Researcher: The target is a family 29 glycosyltransferase (sialyltransferase) from Alphaproteobacteria.

Target sequence: MCYRSALSEADLFEMLRGKSVALVGNALSLAERDCGAAIDACDIIIRCNRAPIPDVRSHGARTTFIATSIELPEEIMAERGASHILWMSPPRNALPAWIVRWPNFFLYPKARHEALNAKVPGRPTTGLMVIDLLARSRCRAVALYGFDFFKSQSLSGERDRTQGPHDFDAEERFVRALVAKDRRFSLN

Starting minibinder: HHHASEDELQEMLRLEGRRLEELQEQARRRPNPEIEEMLAYARRMYERVLRSSNLAEDLRRFRVVVRLLRFAIRDFEAENEQEEEEEEEQ

Structure prediction before any mutation:
Amino acid sequence: MCYRSALSEADLFEMLRGKSVALVGNALSLAERDCGAAIDACDIIIRCNRAPIPDVRSHGARTTFIATSIELPEEIMAERGASHILWMSPPRNALPAWIVRWPNFFLYPKARHEALNAKVPGRPTTGLMVIDLLARSRCRAVALYGFDFFKSQSLSGERDRTQGPHDFDAEERFVRALVAKDRRFSLN
Amino acid sequence: HHHASEDELQEMLRLEGRRLEELQEQARRRPNPEIEEMLAYARRMYERVLRSSNLAEDLRRFRVVVRLLRFAIRDFEAENEQEEEEEEEQ
């Protein structure tokens, strides 16, 4: 089945143009910081997968986009106050019908996933795919929250962060290189 | 100024530690190195909170960590289900 989303890439990029964006990943270390006000100050707030807002002080309260690689109940959109949903993963079998019909639905192209995977081995995280999308947009600023690549979780530095389906060392290298070359990006 | 008493905070901490133990047991059924790292983080945080001089604030943050860990485990399980479906279609 070949799906087309209600929003084209051009539609999405026009919405992003000139905007400040907070992209909130799921690193546990964010729970220990008081980033909520900074997150909420951005024009557009993108949250990944289940889009948790466990605490306003650490995670803020606003959501504009949910970017997901997994099935979610439709109720999550109202619960988060989100207006847009992005489906990020190449498998379309898990793509719920309610997402396909959502008025502000964007489908991340399989070809872009393949292009990203040529640069970063392993299965890209939802966050990495959104970072790639934002890098190609004309947004004004991208503030990354909740991305620690397991560094804050290591006691000895001996743990193998590459054993899972994702290659977090490669993702870290990709993101740090992007932040170094694109002044719009900050890693918080 | 109705703050939880120290006895109430200690009980909440015990219950939250129990929730962490339940998540650890759940995660053992489908081992994942990323989830194991997150569990280790949460256990280290629990040990810090046991010795905390500001239990109310540290417990609040620990509860956030436990909630995030629960969501991460659910996301991992959902990703595995999608991978299994993809393999069956091939």
């Amino acid at each position: 089945m070949c799906y087309r989303s209600a929003l084209s890439e051009a539609d999405l990029f026009e919405m992003l143009r000139g905007k400040s964006v907070a992209l909130v990943g799921n690193a546990l270390s964010l729970a220990e910081r008081d980033c909520g006000a900074a997150i909420d100050a951005c024009d557009i707030i993108i949250r990944c997968n289940r889009a948790p807002i466990p605490d306003v002080r650490s995670h803020g309260a606003r959501t504009t986009f949910i970017a997901t690689s997994i099935e979610l109940p439709e109720e999550i959109m109202a619960e988060r106050g989100a207006s847009h949903i992005l489906w990020m993963s190449p498998p379309r079998n898990a793509l719920p019908a309610w997402i396909v019909r959502w008025p502000n639905f964007f489908l991340y192209p399989k070809a872009r996933h393949e292009a990203l995977n040529a640069k970063v081995p392993g299965r890209p995280t939802t966050g990495l795919m959104v970072i790639d999308l934002l890098a190609r947009s004309r947004c004004r600023a991208v503030a990354l929250y909740g991305f620690d690549f397991f560094k804050s979780q290591s006691l000895s530095g001996e743990r193998d962060r590459t054993q899972g389906p994702h290659d977090f060392d490669a993702e870290e290298r990709f993101v740090r290189a992007l932040v170094a070359k694109d002044r719009r990006f900050s890693l918080n | 100024h109705h703050h939880a008493s120290e006895d109430e905070l200690q009980e909440m901490l015990r219950l939250e530690g129990r929730r962490l133990e339940e998540l650890q047991e759940q995660a053992r059924r489908r081992p994942n190195p990323e989830i194991e790292e997150m569990l280790a983080y949460a256990r280290r945080m629990y040990e810090r909170v046991l010795r905390s001089s500001n239990l109310a604030e540290d417990l609040r943050r620990f509860r956030v960590v436990v909630r995030l860990l629960r969501f991460a485990i659910r996301d991992f399980e959902a990703e595995n289900e999608q991978e299994e479906e993809e393999e069956e279609e091939q």

Modeller: All structures and outcomes here come from computation, and none from experiment.

Researcher: With the starting design as the reference, what does Val64Tyr do in the binder's third helix?

Modeller: It is predicted to weaken binding greatly. Valine fits against the target's Ala31, Pro54 and Asp55, and tyrosine keeps only the last two. Binder Arg67 also loses its hold on target Pro54, including a backbone hydrogen bond, which suggests the ring is too bulky here.

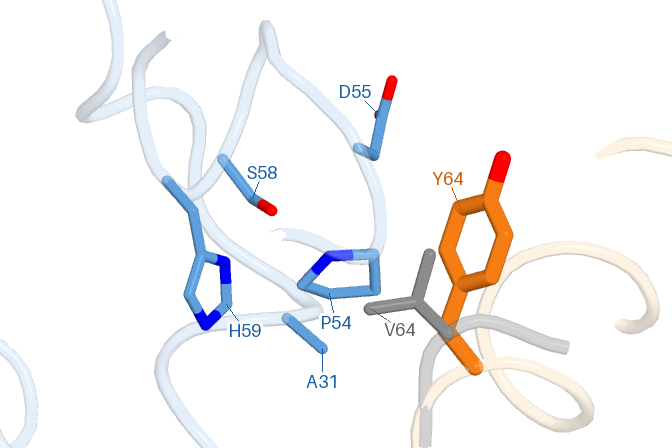
Val64Tyr near target Ala31, Pro54 and Asp55, with the old side chain gray, the new one orange and target residues blue. These views use one predicted model apiece and draw its polar contacts as dashes; the text follows the consensus of the predictions, so the two can differ.

Researcher: And Gln82Tyr, further along that helix?

Modeller: That is predicted to be deleterious. Glutamine hydrogen-bonds to the backbone of target Ser69 and rests against Ala94, whereas tyrosine only grazes target Arg123. A new salt bridge from binder Glu86 to that arginine apparently doesn't make up the loss.

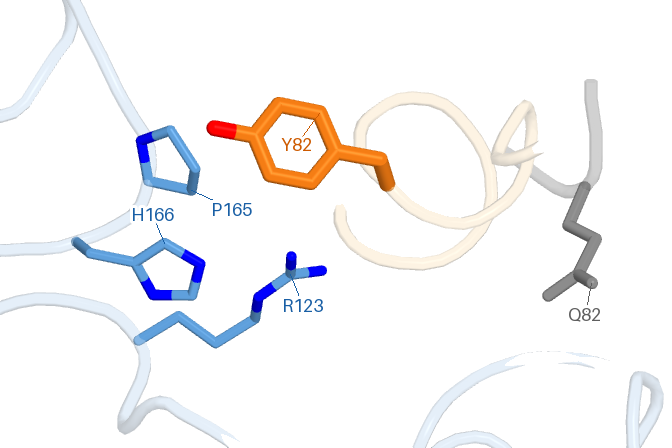
Gln82Tyr with target Arg123, Pro165 and His166, the old binder overlaid on the new pose.

Researcher: What about Glu57Asp/Asp75Arg/Glu83Asp, all in the third helix?

Modeller: The set is predicted to be strongly deleterious, and the binder shifts position. Binder Asp75 paired with target Arg50, so arginine there replaces attraction with like charges. The shorter side chains at 57 and 83 also lose their salt bridges to target Arg57 and Arg123. Any of these could contribute.

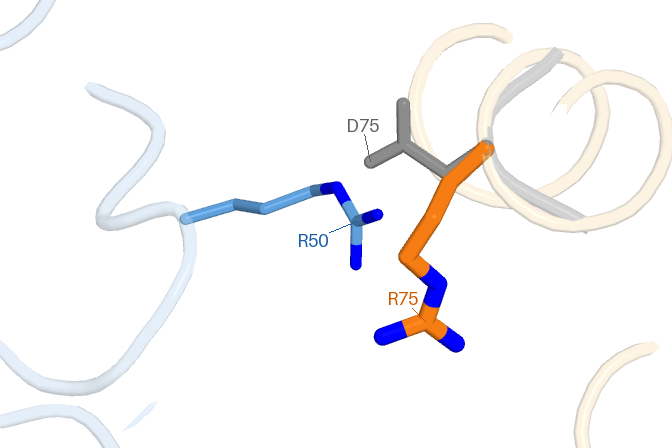
Asp75Arg beside target Arg50, the old binder overlaid on the new pose.

Researcher: How does Leu68Glu fare, midway along that helix?

Modeller: It is predicted to weaken binding severely, and the complex can't be modelled reliably. Leucine sits on a hydrophobic patch formed by target Leu28, Pro52 and Pro54. Burying a carboxylate there would probably cost it its water with no compensating partner.

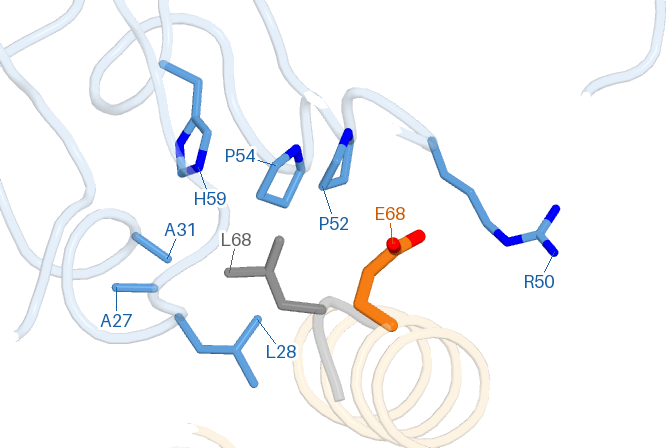
Leu68Glu with target Leu28, Pro52 and Pro54.

Researcher: What happens with Arg74Leu?

Modeller: This swap is predicted to strengthen binding, and the variant becomes the reference. Both side chains lie against target Arg50, but leucine does so without bringing a second positive charge, which may explain the gain. Binder Gln82 also picks up a hydrogen bond to the backbone of target Glu71.

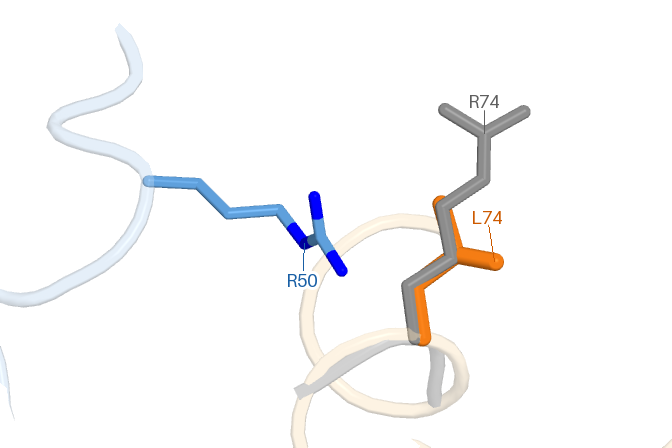
Arg74Leu next to target Arg50.

Researcher: On that background, what about Tyr41Leu in the second helix?

Modeller: Weaker binding is predicted, so tyrosine stays. Its ring spans target Leu28, Ser29 and Ser152, and its hydroxyl hydrogen-bonds to Glu32. Leucine keeps only the Leu28 contact, so hydrophobicity alone seems insufficient here.

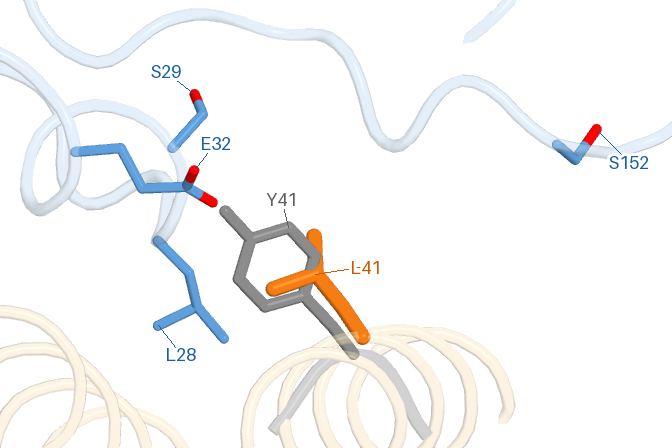
Tyr41Leu with target Leu28, Ser29, Glu32 and Ser152.

Researcher: And Val65Ala/Asp75Glu/Glu79Arg, back in the third helix?

Modeller: Together they are predicted to be highly deleterious. Alanine at 65 no longer reaches target Leu28. Glutamate at 75 trades the salt bridge with target Arg50 for a hydrogen bond to Asn49. Arginine at 79 faces target Arg123 with a like charge, where glutamate formed an ion pair. These losses can't be weighed separately.

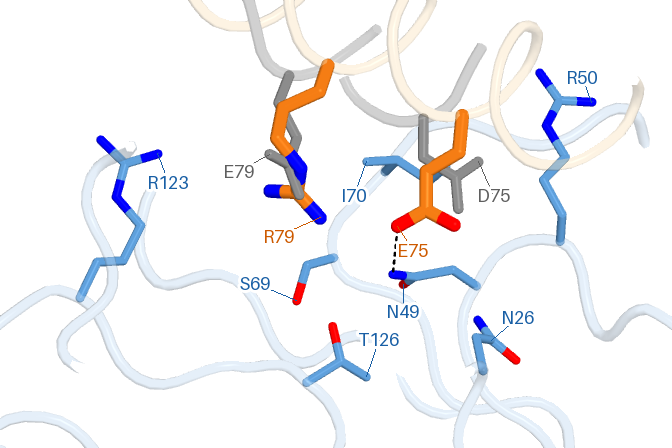
Asp75Glu and Glu79Arg with target Asn49, Arg50, Ile70 and Arg123.

Researcher: What does Met45Lys/Val65Met/Glu88Pro do?

Modeller: It is predicted to be neutral, leaving the reference unchanged. In the second helix, lysine at 45 keeps methionine's contact with target Glu32 and adds a salt bridge. Methionine at 65 still meets target Leu28 and also reaches Glu32. Position 88 has no lasting contact either way. Extra contacts need not add up to a better design.

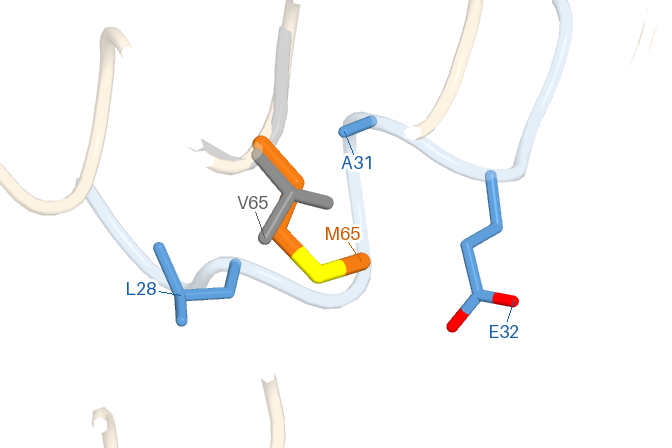
Val65Met with target Leu28, Ala31 and Glu32.

Researcher: How about Leu68Asp/Ala78Leu/Glu85Asn?

Modeller: The combination is predicted to weaken binding drastically, with no trustworthy placement of the binder. In the reference, binder Ala78 touches target Ile70, and binder Glu85 lies near target Glu71. Aspartate at 68 is a plausible culprit, since it aims an acid at the hydrophobic patch as glutamate did, but this variant doesn't isolate it.

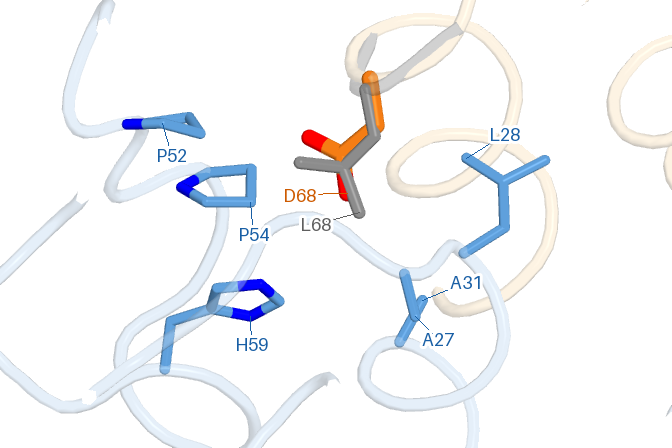
Leu68Asp with target Leu28, Pro52 and Pro54, the variant overlaid on the earlier design's pose.

Researcher: And Glu86Thr, near the binder's C-terminus?

Modeller: The prediction is neutral. Glutamate leans on target Pro91, while threonine makes no consistent contact, so that interaction appears to matter little.

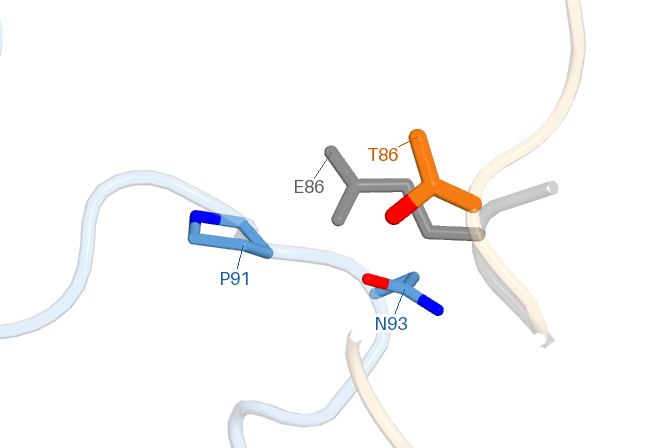
Glu86Thr near target Pro91 and Asn93.

Researcher: What about Leu68Ile?

Modeller: Predicted binding is essentially unchanged, and the reference keeps leucine. Isoleucine retains target Leu28 and Pro54 and exchanges Pro52 for Asn26. The patch seems to accept another shape with the same size and nonpolar character.

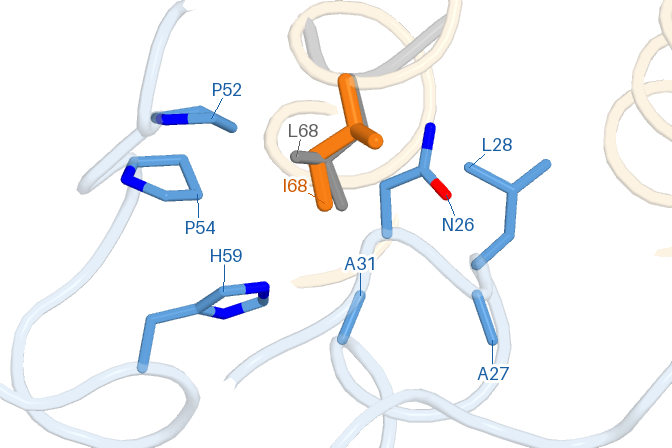
Leu68Ile with target Asn26, Leu28, Pro52 and Pro54.

Researcher: What does Glu85Asn do by itself?

Modeller: Alone, it is predicted to be neutral. Asparagine removes the like charge near target Glu71 and just brushes Asn93, with no evident benefit. This points to the swaps at 68 or 78 as the trouble in the earlier triple variant.

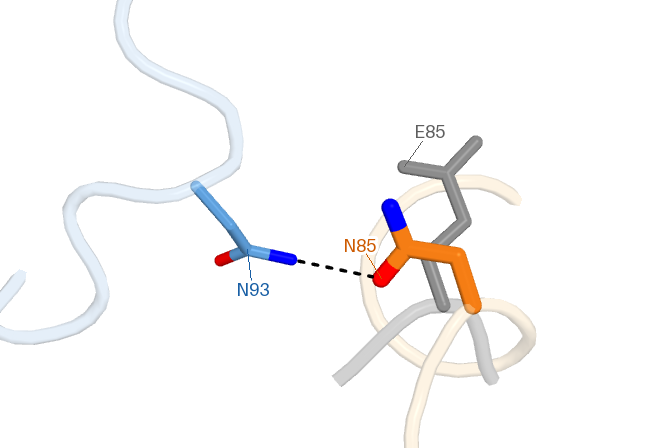
Glu85Asn beside target Asn93.

Researcher: And Glu37Ser, in the second helix?

Modeller: That is also predicted to be neutral. Glutamate lies against target Phe150, Gln153 and Arg159, forming a salt bridge with the arginine. Serine only skims Phe150, Gln153 and Ser154. The contacts don't explain why losing so much costs so little.

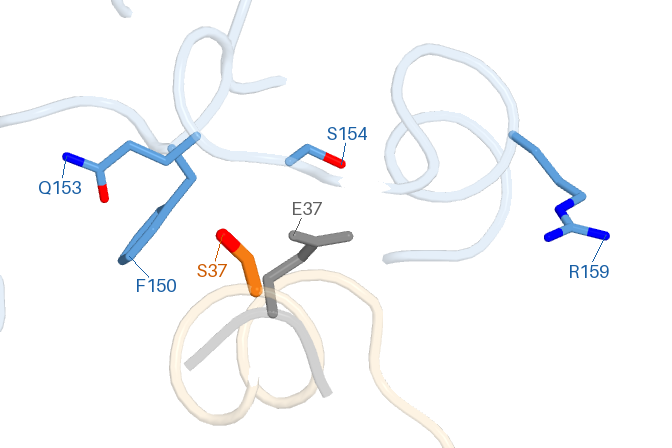
Glu37Ser with target Phe150, Gln153, Ser154 and Arg159.

Researcher: How does Leu68Ala compare with the reference?

Modeller: It is predicted to be deleterious, though less so than glutamate was. Alanine hardly reaches target Leu28 and Pro54. Binder Leu69 now meets target Leu28, but binder Phe71 loses contact with target Arg50. A methyl group probably leaves the patch underfilled, while avoiding the cost of a buried charge.

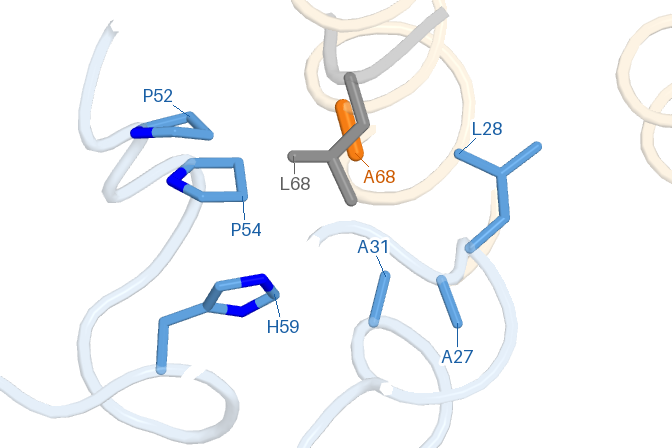
Leu68Ala with target Leu28, Pro52 and Pro54.

Researcher: What about Glu34Gln, early in the second helix?

Modeller: No real change in binding is predicted, so it isn't carried forward. Both side chains rest on target Phe150 and Phe168, and glutamine turns the contact with His166 into a backbone hydrogen bond. The negative charge looks dispensable.

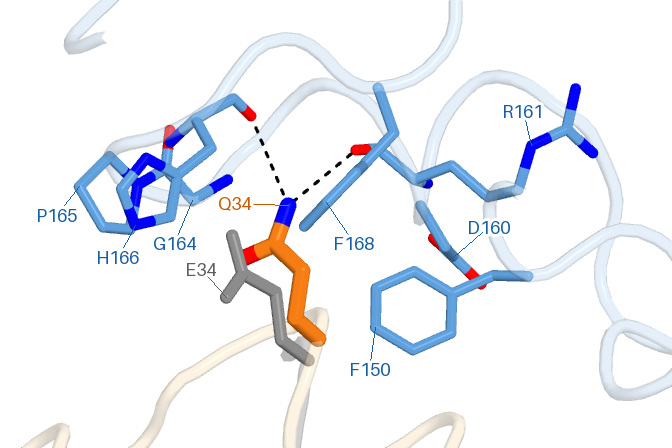
Glu34Gln with target Phe150, His166 and Phe168.

Researcher: And Val64Ala/Glu81Arg/Glu83Asp?

Modeller: This variant is predicted to be beneficial and becomes the reference. Alanine at 64 keeps target Pro54 while giving up Ala31 and Asp55. Position 81 had no stable contact, and arginine there forms a salt bridge with target Glu71, despite lying near Arg50. Aspartate at 83 preserves the pairing with target Arg123, which it lost in the earlier shifted pose. The new bridge or the smaller residue at 64 could help, but no single swap can be credited.

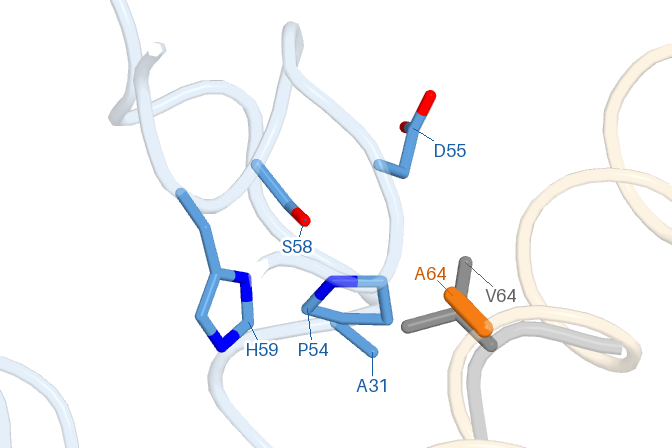
Val64Ala with target Ala31, Pro54 and Asp55.

Researcher: Which design is best overall?

Modeller: That one, carrying Val64Ala/Arg74Leu/Glu81Arg/Glu83Asp. It is predicted to bind more strongly than the starting design, and its interface is modelled with confidence.

Final sequence: HHHASEDELQEMLRLEGRRLEELQEQARRRPNPEIEEMLAYARRMYERVLRSSNLAEDLRRFRAVVRLLRFAILDFEAENRQDEEEEEEQ

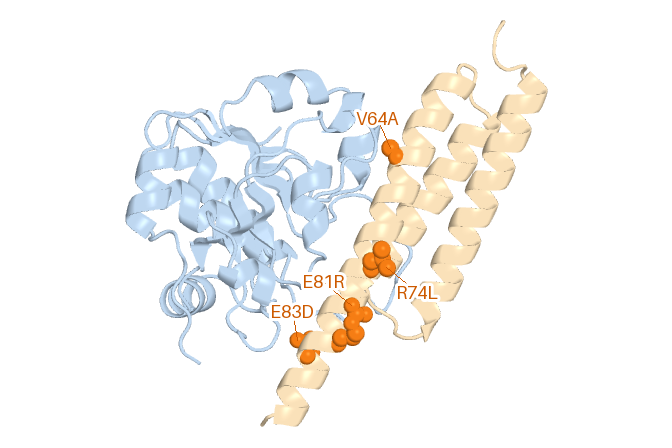
The whole final complex, with the target pale blue, the binder pale orange and side chains that differ from the start as orange spheres.

Researcher: So what does this target want from a binder?

Modeller: The predictions favor a hydrophobic center: leucine or isoleucine at binder position 68 over target Leu28 and Pro54, with a small residue at 64 and valine or methionine at 65. They also favor side chains that combine close packing with a hydrogen bond, namely binder Tyr41 reaching target Glu32 and binder Gln82 reaching the backbone of target Ser69.

Beside target Arg50, leucine is preferred to arginine at binder position 74. The best design also sets binder Asp75 against that arginine, binder Glu79 and Asp83 against target Arg123, and binder Arg81 against target Glu71, though the evidence for these pairs comes from combined swaps. Binder positions 34, 37, 85 and 86 tolerate the neutral polar replacements tried.

The predictions argue against an acid or alanine at 68, tyrosine at 64 or 82, leucine at 41 and, less certainly, positive charges at 75 and 79 facing the target's arginines.